Mutations in a minibinder against a Streptomyces Knr4/Smi1-like domain-containing protein

The target was a Knr4/Smi1-like domain-containing protein from Streptomyces.

Target sequence: MNPDLTRLSELLPAPSGPGTAPDWDAAEAQLSTVLPEDYKELINTYGGGFIDGYLLLLEPGCPNDVYDQLKINAEREEANDALWQFTEKPSELQAEGSRLVCWATTDNGEYLYWLVRPGDDPDARPLLINDESGEQWEWYDTTVTRFLSAVLSGEIRSQILWDNFPLPAHQFRPARTM

Starting binder sequence: NLKIFLRLMIYAMRFLRRKARNNPDPDEVTELFYYLLDIIENLFHSSGGSEEEREVFEVQVRVWYREFERLLRRYQ

Predicted starting complex, target first:
């Protein structure tokens, strides 16, 4: 049992009822990378969905494609590749083979990623958050489950994410009920 | 330059997200989307941007359309 996921479930009650787990092998093949184990556990527990009416947790292959990590990530890659023809990448991305994989978006145009590098440990990837303008980046050396529990408890306060997030009473709306 | 127009798209989409969250009338949100897009496209084309800048702008417009389609579905 992941202790960060246990802590998260105390702050943010998991949905009842079994969901269909993603085809993790197919998702990893399409993303061309292994995904962190804590993320797989998180998605197997919650599925994709809407946290505090603000943060959209993405699930690879979600039937509700608003929350489909595979489609959203492909679009973010296209958008960022085009943008970086005329703007400077953050220094974290300038090493050859570095790329971003999106794991969440927000209802205010922020994007949350892993920094993925060749030969890295998937469970040790840092998180990056980008603001709506594409000009500000935050770096977090933590896992997704630890990041989420820390943000919802107030231990981490992002300067990029909306200042009304998190809510005092946390809510999760599963993507499959929308 | 191209960066200014990309910022305008981001701010326009942020405005639309807030509008849809507070008053999810899909016809009104759709009218606002096309109105803002028309303004931004006309300003961009009046700026005399290069062919390369135009190609990047067109990619971002396609992304913006897809984000808009998801926005409508999120609040239905």
């Amino acid at each position: 049992m992941n202790p960060d996921l246990t802590r998260l479930s105390e702050l943010l009650p998991a949905p009842s009822g079994p969901g269909t787990a993603p085809d993790w092998d197919a998702a990893e093949a399409q993303l061309s990378t292994v995904l962190p184990e804590d993320y797989k556990e998180l998605i197997n527990t919650y599925g994709g969905g809407f946290i505090d009416g603000y943060l959209l947790l993405l699930e690879p292959g979600c039937p509700n494609d608003v929350y489909d990590q595979l489609k959203i990530n492909a679009e973010r890659e296209e958008a960022n590749d085009a943008l970086w023809q005329f703007t400077e990448k953050p220094s974290e991305l300038q090493a050859e083979g570095s790329r971003l994989v999106c794991w969440a978006t927000t209802d205010n145009g922020e994007y949350l990623y892993w920094l993925v590098r060749p030969g890295d440990d998937p469970d040790a990837r840092p998180l990056l958050i980008n603001d709506e303008s594409g000009e500000q980046w935050e770096w977090y050396d933590t896992t997704v489950t630890r990041f989420l529990s820390a943000v919802l408890s107030g231990e981490i306060r992002s300067q990029i994410l909306w200042d009304n997030f998190p809510l005092p009473a946390h809510q999760f709306r599963p993507a499959r009920t929308m | 330059n191209l960066k200014i127009f990309l910022r305008l798209m981001i701010y326009a989409m942020r405005f639309l997200r807030r509008k849809a969250r507070n008053n999810p009338d899909p016809d009104e949100v759709t009218e606002l989307f096309y109105y803002l897009l028309d303004i931004i496209e006309n300003l961009f084309h009046s700026s005399g941007g290069s062919e390369e800048e135009r190609e990047v702008f067109e990619v971002q417009v396609r992304v913006w359309y897809r984000e808009f389609e998801r926005l409508l579905r999120r609040y239905q």

All structures and binding outcomes described here were predicted by computation, and none was measured in an assay.

The R74M/Y75H mutant was predicted to bind more tightly than the starting design and became the parent. At the end of the binder's third helix, Met74 gave up arginine's salt bridge to target Asp107 but still lay against Asp107 and Leu56, and also reached Phe50. His75 preserved tyrosine's hydrogen bond to Asp107. A nonpolar side chain may suit the Phe50/Leu56 patch, although the two mutations were not separated.

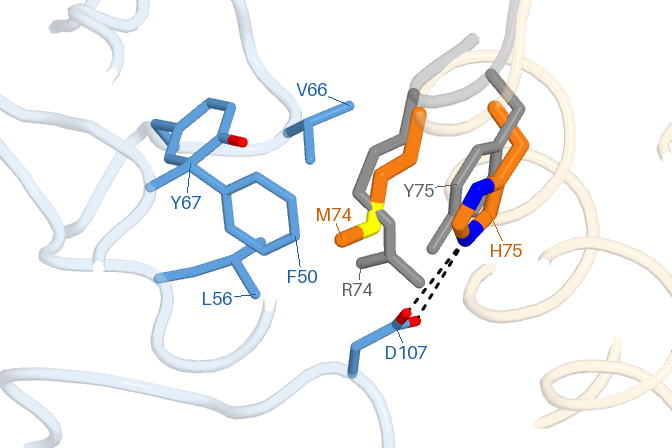
R74M and Y75H near target Phe50, Leu56 and Asp107, with old side chains gray, new ones orange and target residues blue. Only one of the repeated predictions is pictured each time, with dashes for its possible hydrogen bonds; some don't hold up in repeat predictions, and the text doesn't count them.

R70A gave a poorer predicted binder and was discarded. Arg70, in the third helix, had rested on target Val66 and Ile72 and formed a salt bridge with Glu75. Alanine reached only Val66, suggesting that arginine's length and charge were both useful.

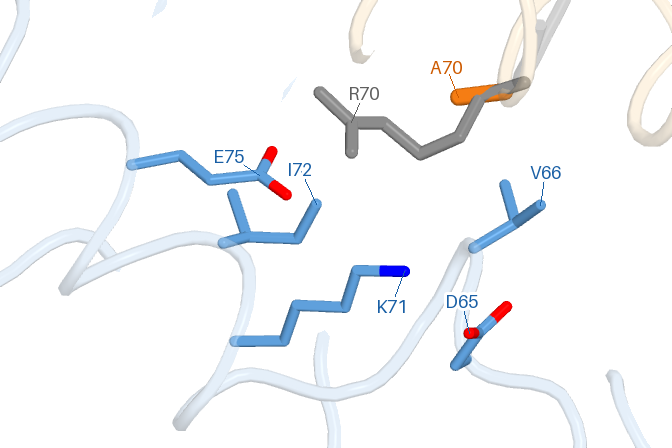
R70A with target Val66, Ile72 and Glu75.

E53L together with M74R was predicted to bind more weakly than the parent. Leu53, in the third helix, touched target Phe86 as glutamate had, and Arg74 restored the Asp107 salt bridge while keeping the nonpolar contacts. Elsewhere, binder Glu67 lost its salt bridge to target Arg76, and binder Lys3 left Thr87. The contacts at the mutated sites did not explain the decline.

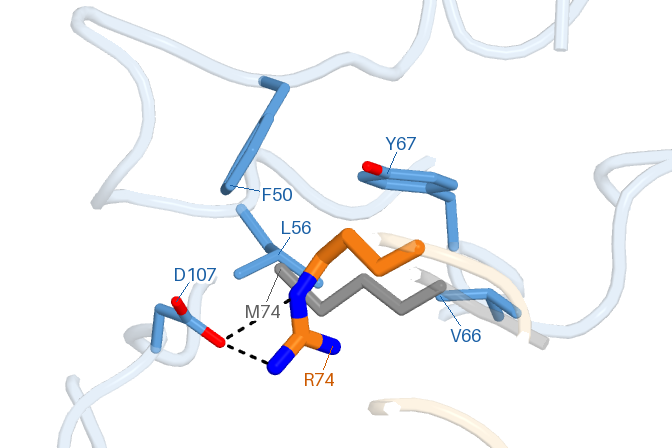
M74R with target Phe50, Leu56 and Asp107.

The L6R/E67I mutant was a poorer predicted binder. Arg6, in the first helix, met target Leu83 and hydrogen-bonded to the Glu132 backbone, but brought a positive charge close to Arg76. In the third helix, Ile67 lost glutamate's salt bridge to target Arg76 and hydrogen bond to Tyr111. Either effect could have outweighed the removal of a negative charge near Glu132.

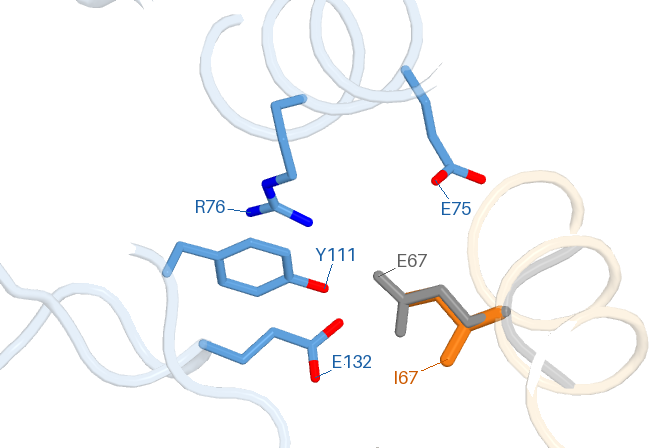
E67I with target Arg76, Tyr111 and Glu132.

L2V left predicted binding about the same and was not kept. At the start of the first helix, valine lay against target Phe86 as leucine had, so the shorter side chain apparently sufficed.

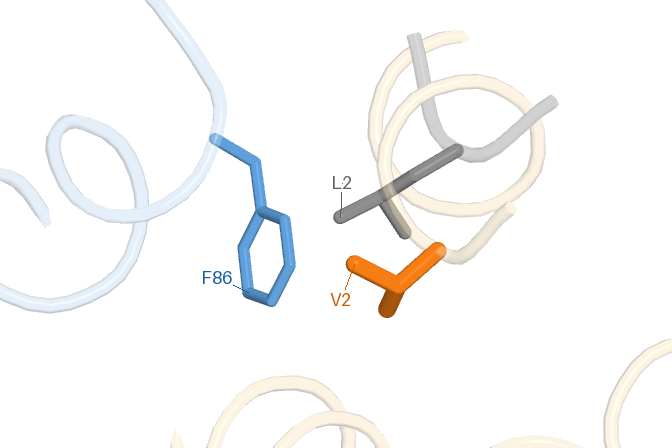
L2V beside target Phe86.

With K3G and R17L, both in the first helix, the binder was predicted to bind far more weakly. Gly3 lost lysine's contact with target Thr87. Leu17 touched target Asn108 and Asp107, but binder His75 lost its hydrogen bond to Asp107. Glycine may have destabilized the helix, or the acidic loop may have favored arginine's charge.

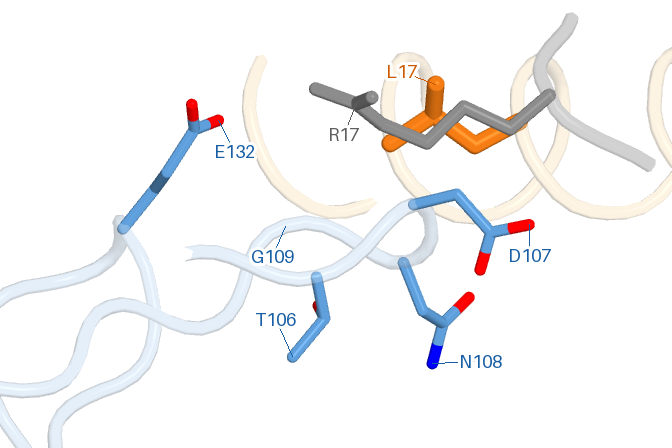
R17L with target Asp107, Asn108 and Gly109.

Combining K3L with R73A made no appreciable difference to predicted binding, and the parent stayed. Leu3 preserved the contact with target Thr87. Ala73, late in the third helix, lost a salt bridge to target Asp65 and only grazed Val66, and the hydrogen bond from binder His75 also disappeared. Neither bond seemed essential in this background.

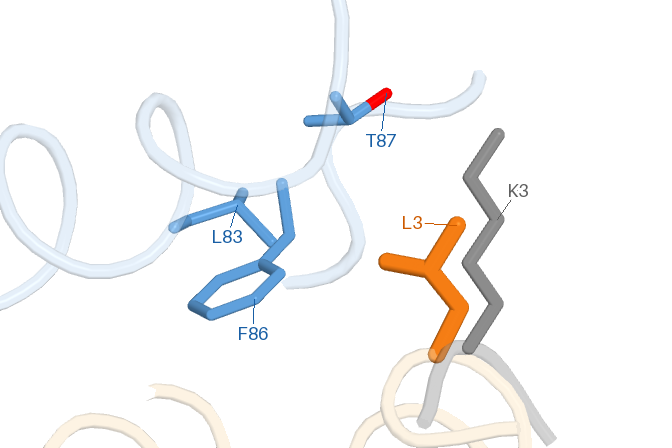
K3L with target Leu83, Phe86 and Thr87.

The L2A/E67G mutant was predicted to bind more weakly. Ala2 still touched target Phe86, whereas Gly67 made no lasting contact, forfeiting the bonds to Arg76 and Tyr111. That loss, along with glycine's low helix propensity, was a plausible cause, though L2A could have contributed.

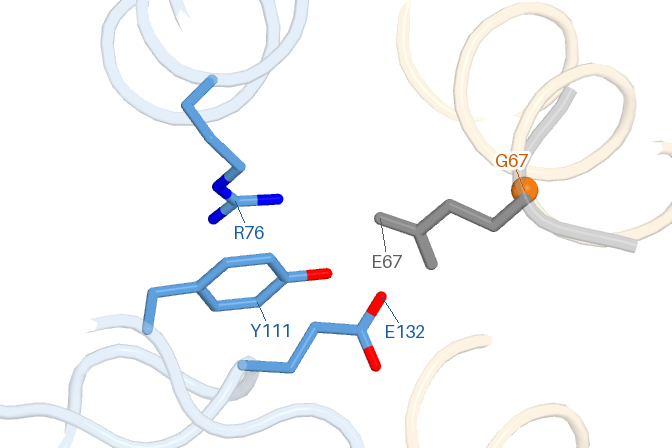
E67G with target Arg76, Tyr111 and Glu132.

K3L alone was neither a better nor a poorer predicted binder, and was set aside. Leucine and lysine both rested on target Thr87, which suggested that this contact did not require a charge.

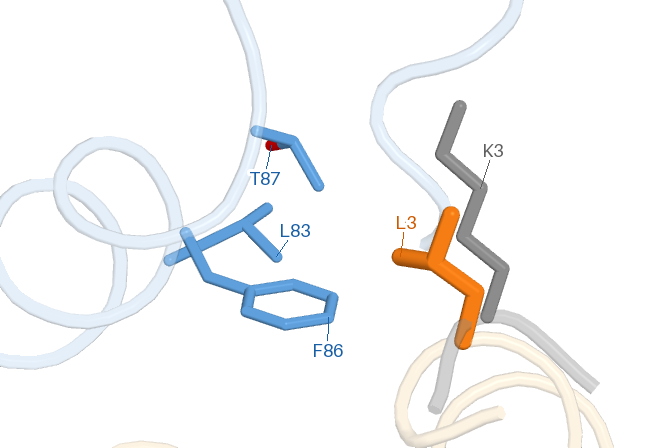
K3L beside target Thr87, Phe86 and Leu83.

The triple mutant I10F/E52Q/R66S was a better predicted binder and became the parent. Phe10, in the first helix, lay on target Glu132 and Ser133, as isoleucine had. In the third helix, Gln52 hydrogen-bonded to target Gln85 and touched Phe86, where glutamate had made no stable contact. Ser66 traded arginine's salt bridge with target Glu78 for a hydrogen bond to Glu75. The new hydrogen bonds may have helped, but no mutation could be credited individually.

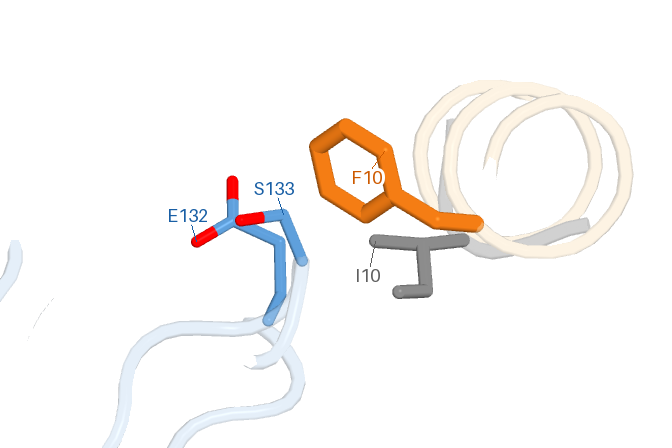
I10F with target Glu132 and Ser133.

V59E, V63Y and R70V together were predicted to bind far more weakly. No reliable binding geometry emerged, so new contacts could not be assigned. In the parent, these third-helix positions had faced a target helix, with Val59 on Glu78 and Ala82, Val63 on Ala79, and Arg70 paired with Glu75. Charge repulsion at 59, crowding at 63 and the loss of arginine were all possible causes.

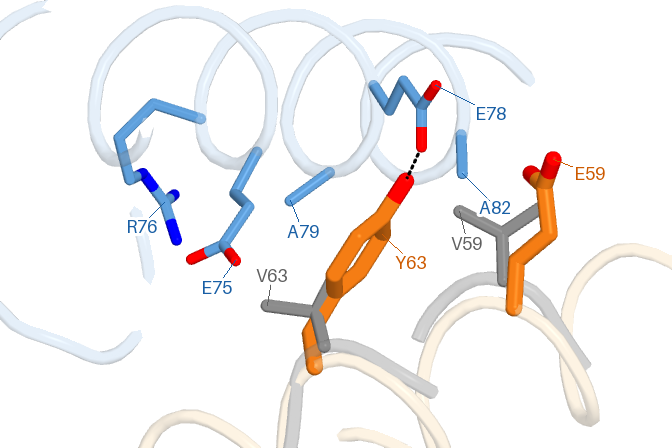
V63Y and V59E with target Glu75, Glu78, Ala79 and Ala82.

The E67H/R70T mutant was a much poorer predicted binder. His67 hydrogen-bonded to target Tyr111 and Glu132 but lost the Arg76 salt bridge. Thr70 scarcely reached target Val66 and lost Ile72 and Glu75. The new hydrogen bond apparently could not make up for two missing salt bridges and reduced packing.

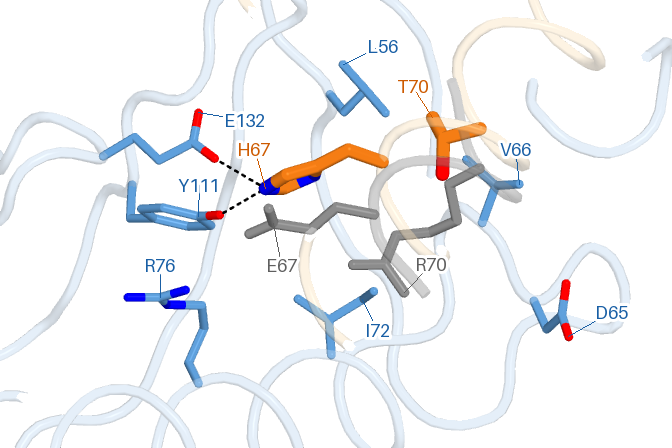
R70T and E67H with target Val66, Ile72, Arg76, Tyr111 and Glu132.

K3L paired with Q60H was predicted to bind more tightly, and both mutations were carried forward. Leu3 only brushed target Leu83. His60, midway along the third helix, kept glutamine's hydrogen bond to the target Ala79 backbone and added packing against Ala79 and Leu83. Because K3L had been neutral in the earlier parent, the histidine ring was the likelier source of the gain.

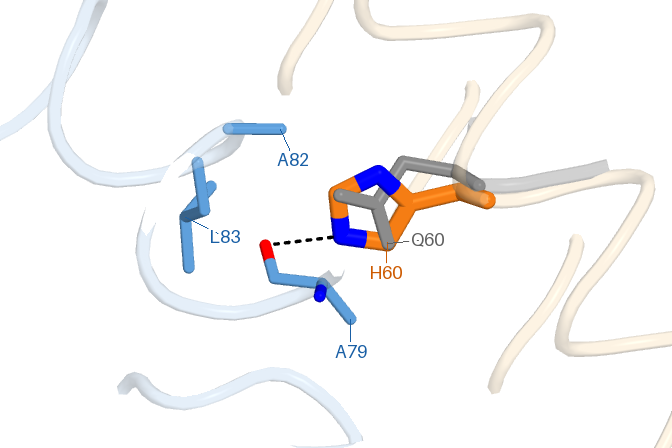
Q60H with target Ala79, Ala82 and Leu83.

Predicted binding was essentially unchanged by F10H/Q52N/E53K, and the parent was retained. His10 stayed on target Glu132 and Ser133 but lost Asp131. The shorter Asn52 lost the hydrogen bond to target Gln85, while Lys53 still touched Phe86. These positions seemed tolerant, unless opposing effects had cancelled.

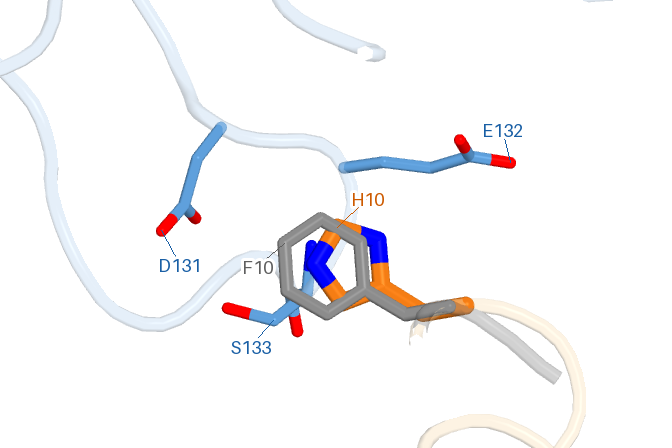
F10H with target Asp131, Glu132 and Ser133.

The R70H mutant was predicted to bind more weakly. Histidine avoided arginine's like-charge approach to target Lys71, but kept only the Val66 contact. As with alanine, the loss of Ile72 packing and the Glu75 salt bridge probably accounted for the result.

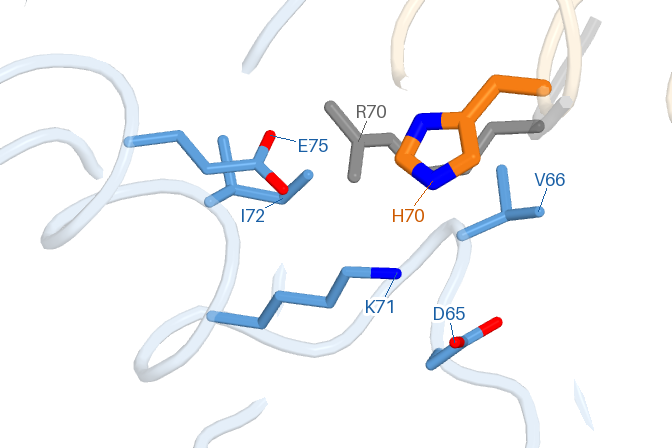
R70H with target Val66, Lys71, Ile72 and Glu75.

M74L produced a better predicted binder, which replaced the parent. Methionine had been touching target Leu56, Val66 and Asp107 in this background. Leucine kept these contacts, reached Phe50, and made a backbone hydrogen bond with target Arg173. Its branched, less flexible side chain may have fitted the nonpolar patch more closely.

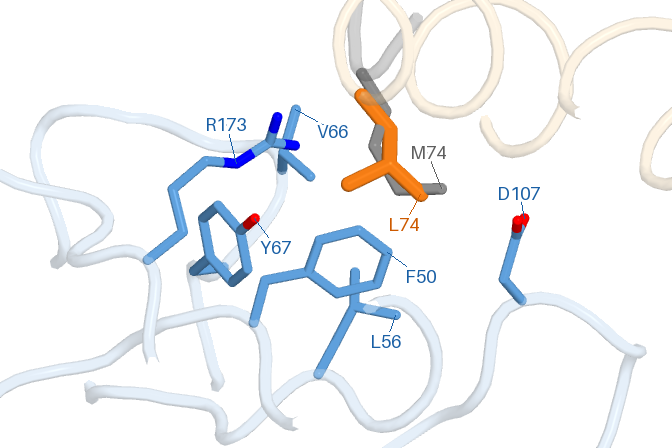
M74L with target Phe50, Leu56, Val66, Asp107 and Arg173.

S66Y with R70E yielded a poorer predicted binder. Tyr66 lay against target Glu75 without serine's hydrogen bond. Glu70 formed a salt bridge with target Lys71, but placed a negative charge near Glu75 and lost the packing on Val66 and Ile72. Pairing with Lys71 appeared to be a poor exchange, although S66Y may have shared in the decline.

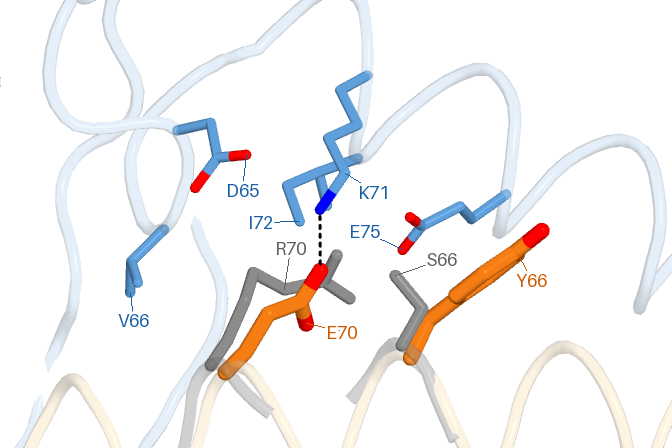
R70E and S66Y with target Val66, Lys71, Ile72 and Glu75.

The R7H/R14Y mutant was predicted to bind about as tightly as the parent and was not adopted. In the first helix, His7 replaced a salt bridge to target Glu135 with a hydrogen bond. Tyr14 still lay on target Asn108 but lost arginine's hydrogen bonds to it and the salt bridge to Glu110. The contacts did not explain why these losses cost so little.

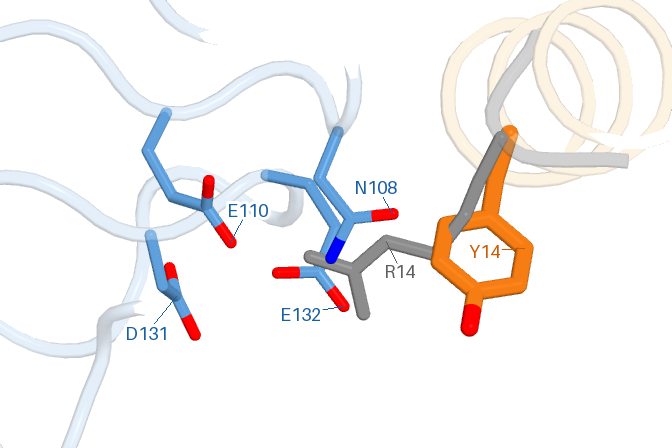
R14Y with target Asn108 and Glu110.

The best design overall was the parent established by M74L, which differed from the start by K3L, I10F, E52Q, Q60H, R66S, R74L and Y75H. It was a far better predicted binder than the starting design, and its interface was modelled with confidence.

Final binder sequence: NLLIFLRLMFYAMRFLRRKARNNPDPDEVTELFYYLLDIIENLFHSSGGSEQEREVFEVHVRVWYSEFERLLRLHQ

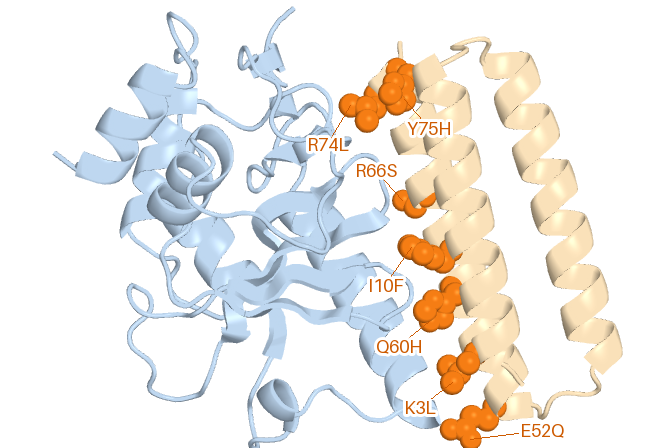
The final complex, with the target pale blue, the binder pale orange and side chains that differ from the start shown as orange spheres.

The predictions favored a binder whose third helix carried much of the interface. The clearest preferences were for arginine at 70, long enough to cover target Val66 and Ile72 and pair with Glu75, and leucine at 74, against target Phe50, Leu56 and Val66. Evidence from combined mutations also favored histidine at 60 against target Ala79, glutamate at 67 bonded to Tyr111, and the small nonpolar valines at 59 and 63. In the first helix, binder Arg17 and Arg21 met the target's Asp107 loop, although neither was tested alone. Binder positions 2, 3, 7, 10, 14, 52, 53 and 73 tolerated at least one substitution.

The predictions argued against shortening Arg70 or reversing its charge. Less certainly, they disfavored replacing Glu67, introducing glycine into the helices, exchanging Arg17 for a nonpolar residue, and placing acidic or bulky side chains at 59 and 63.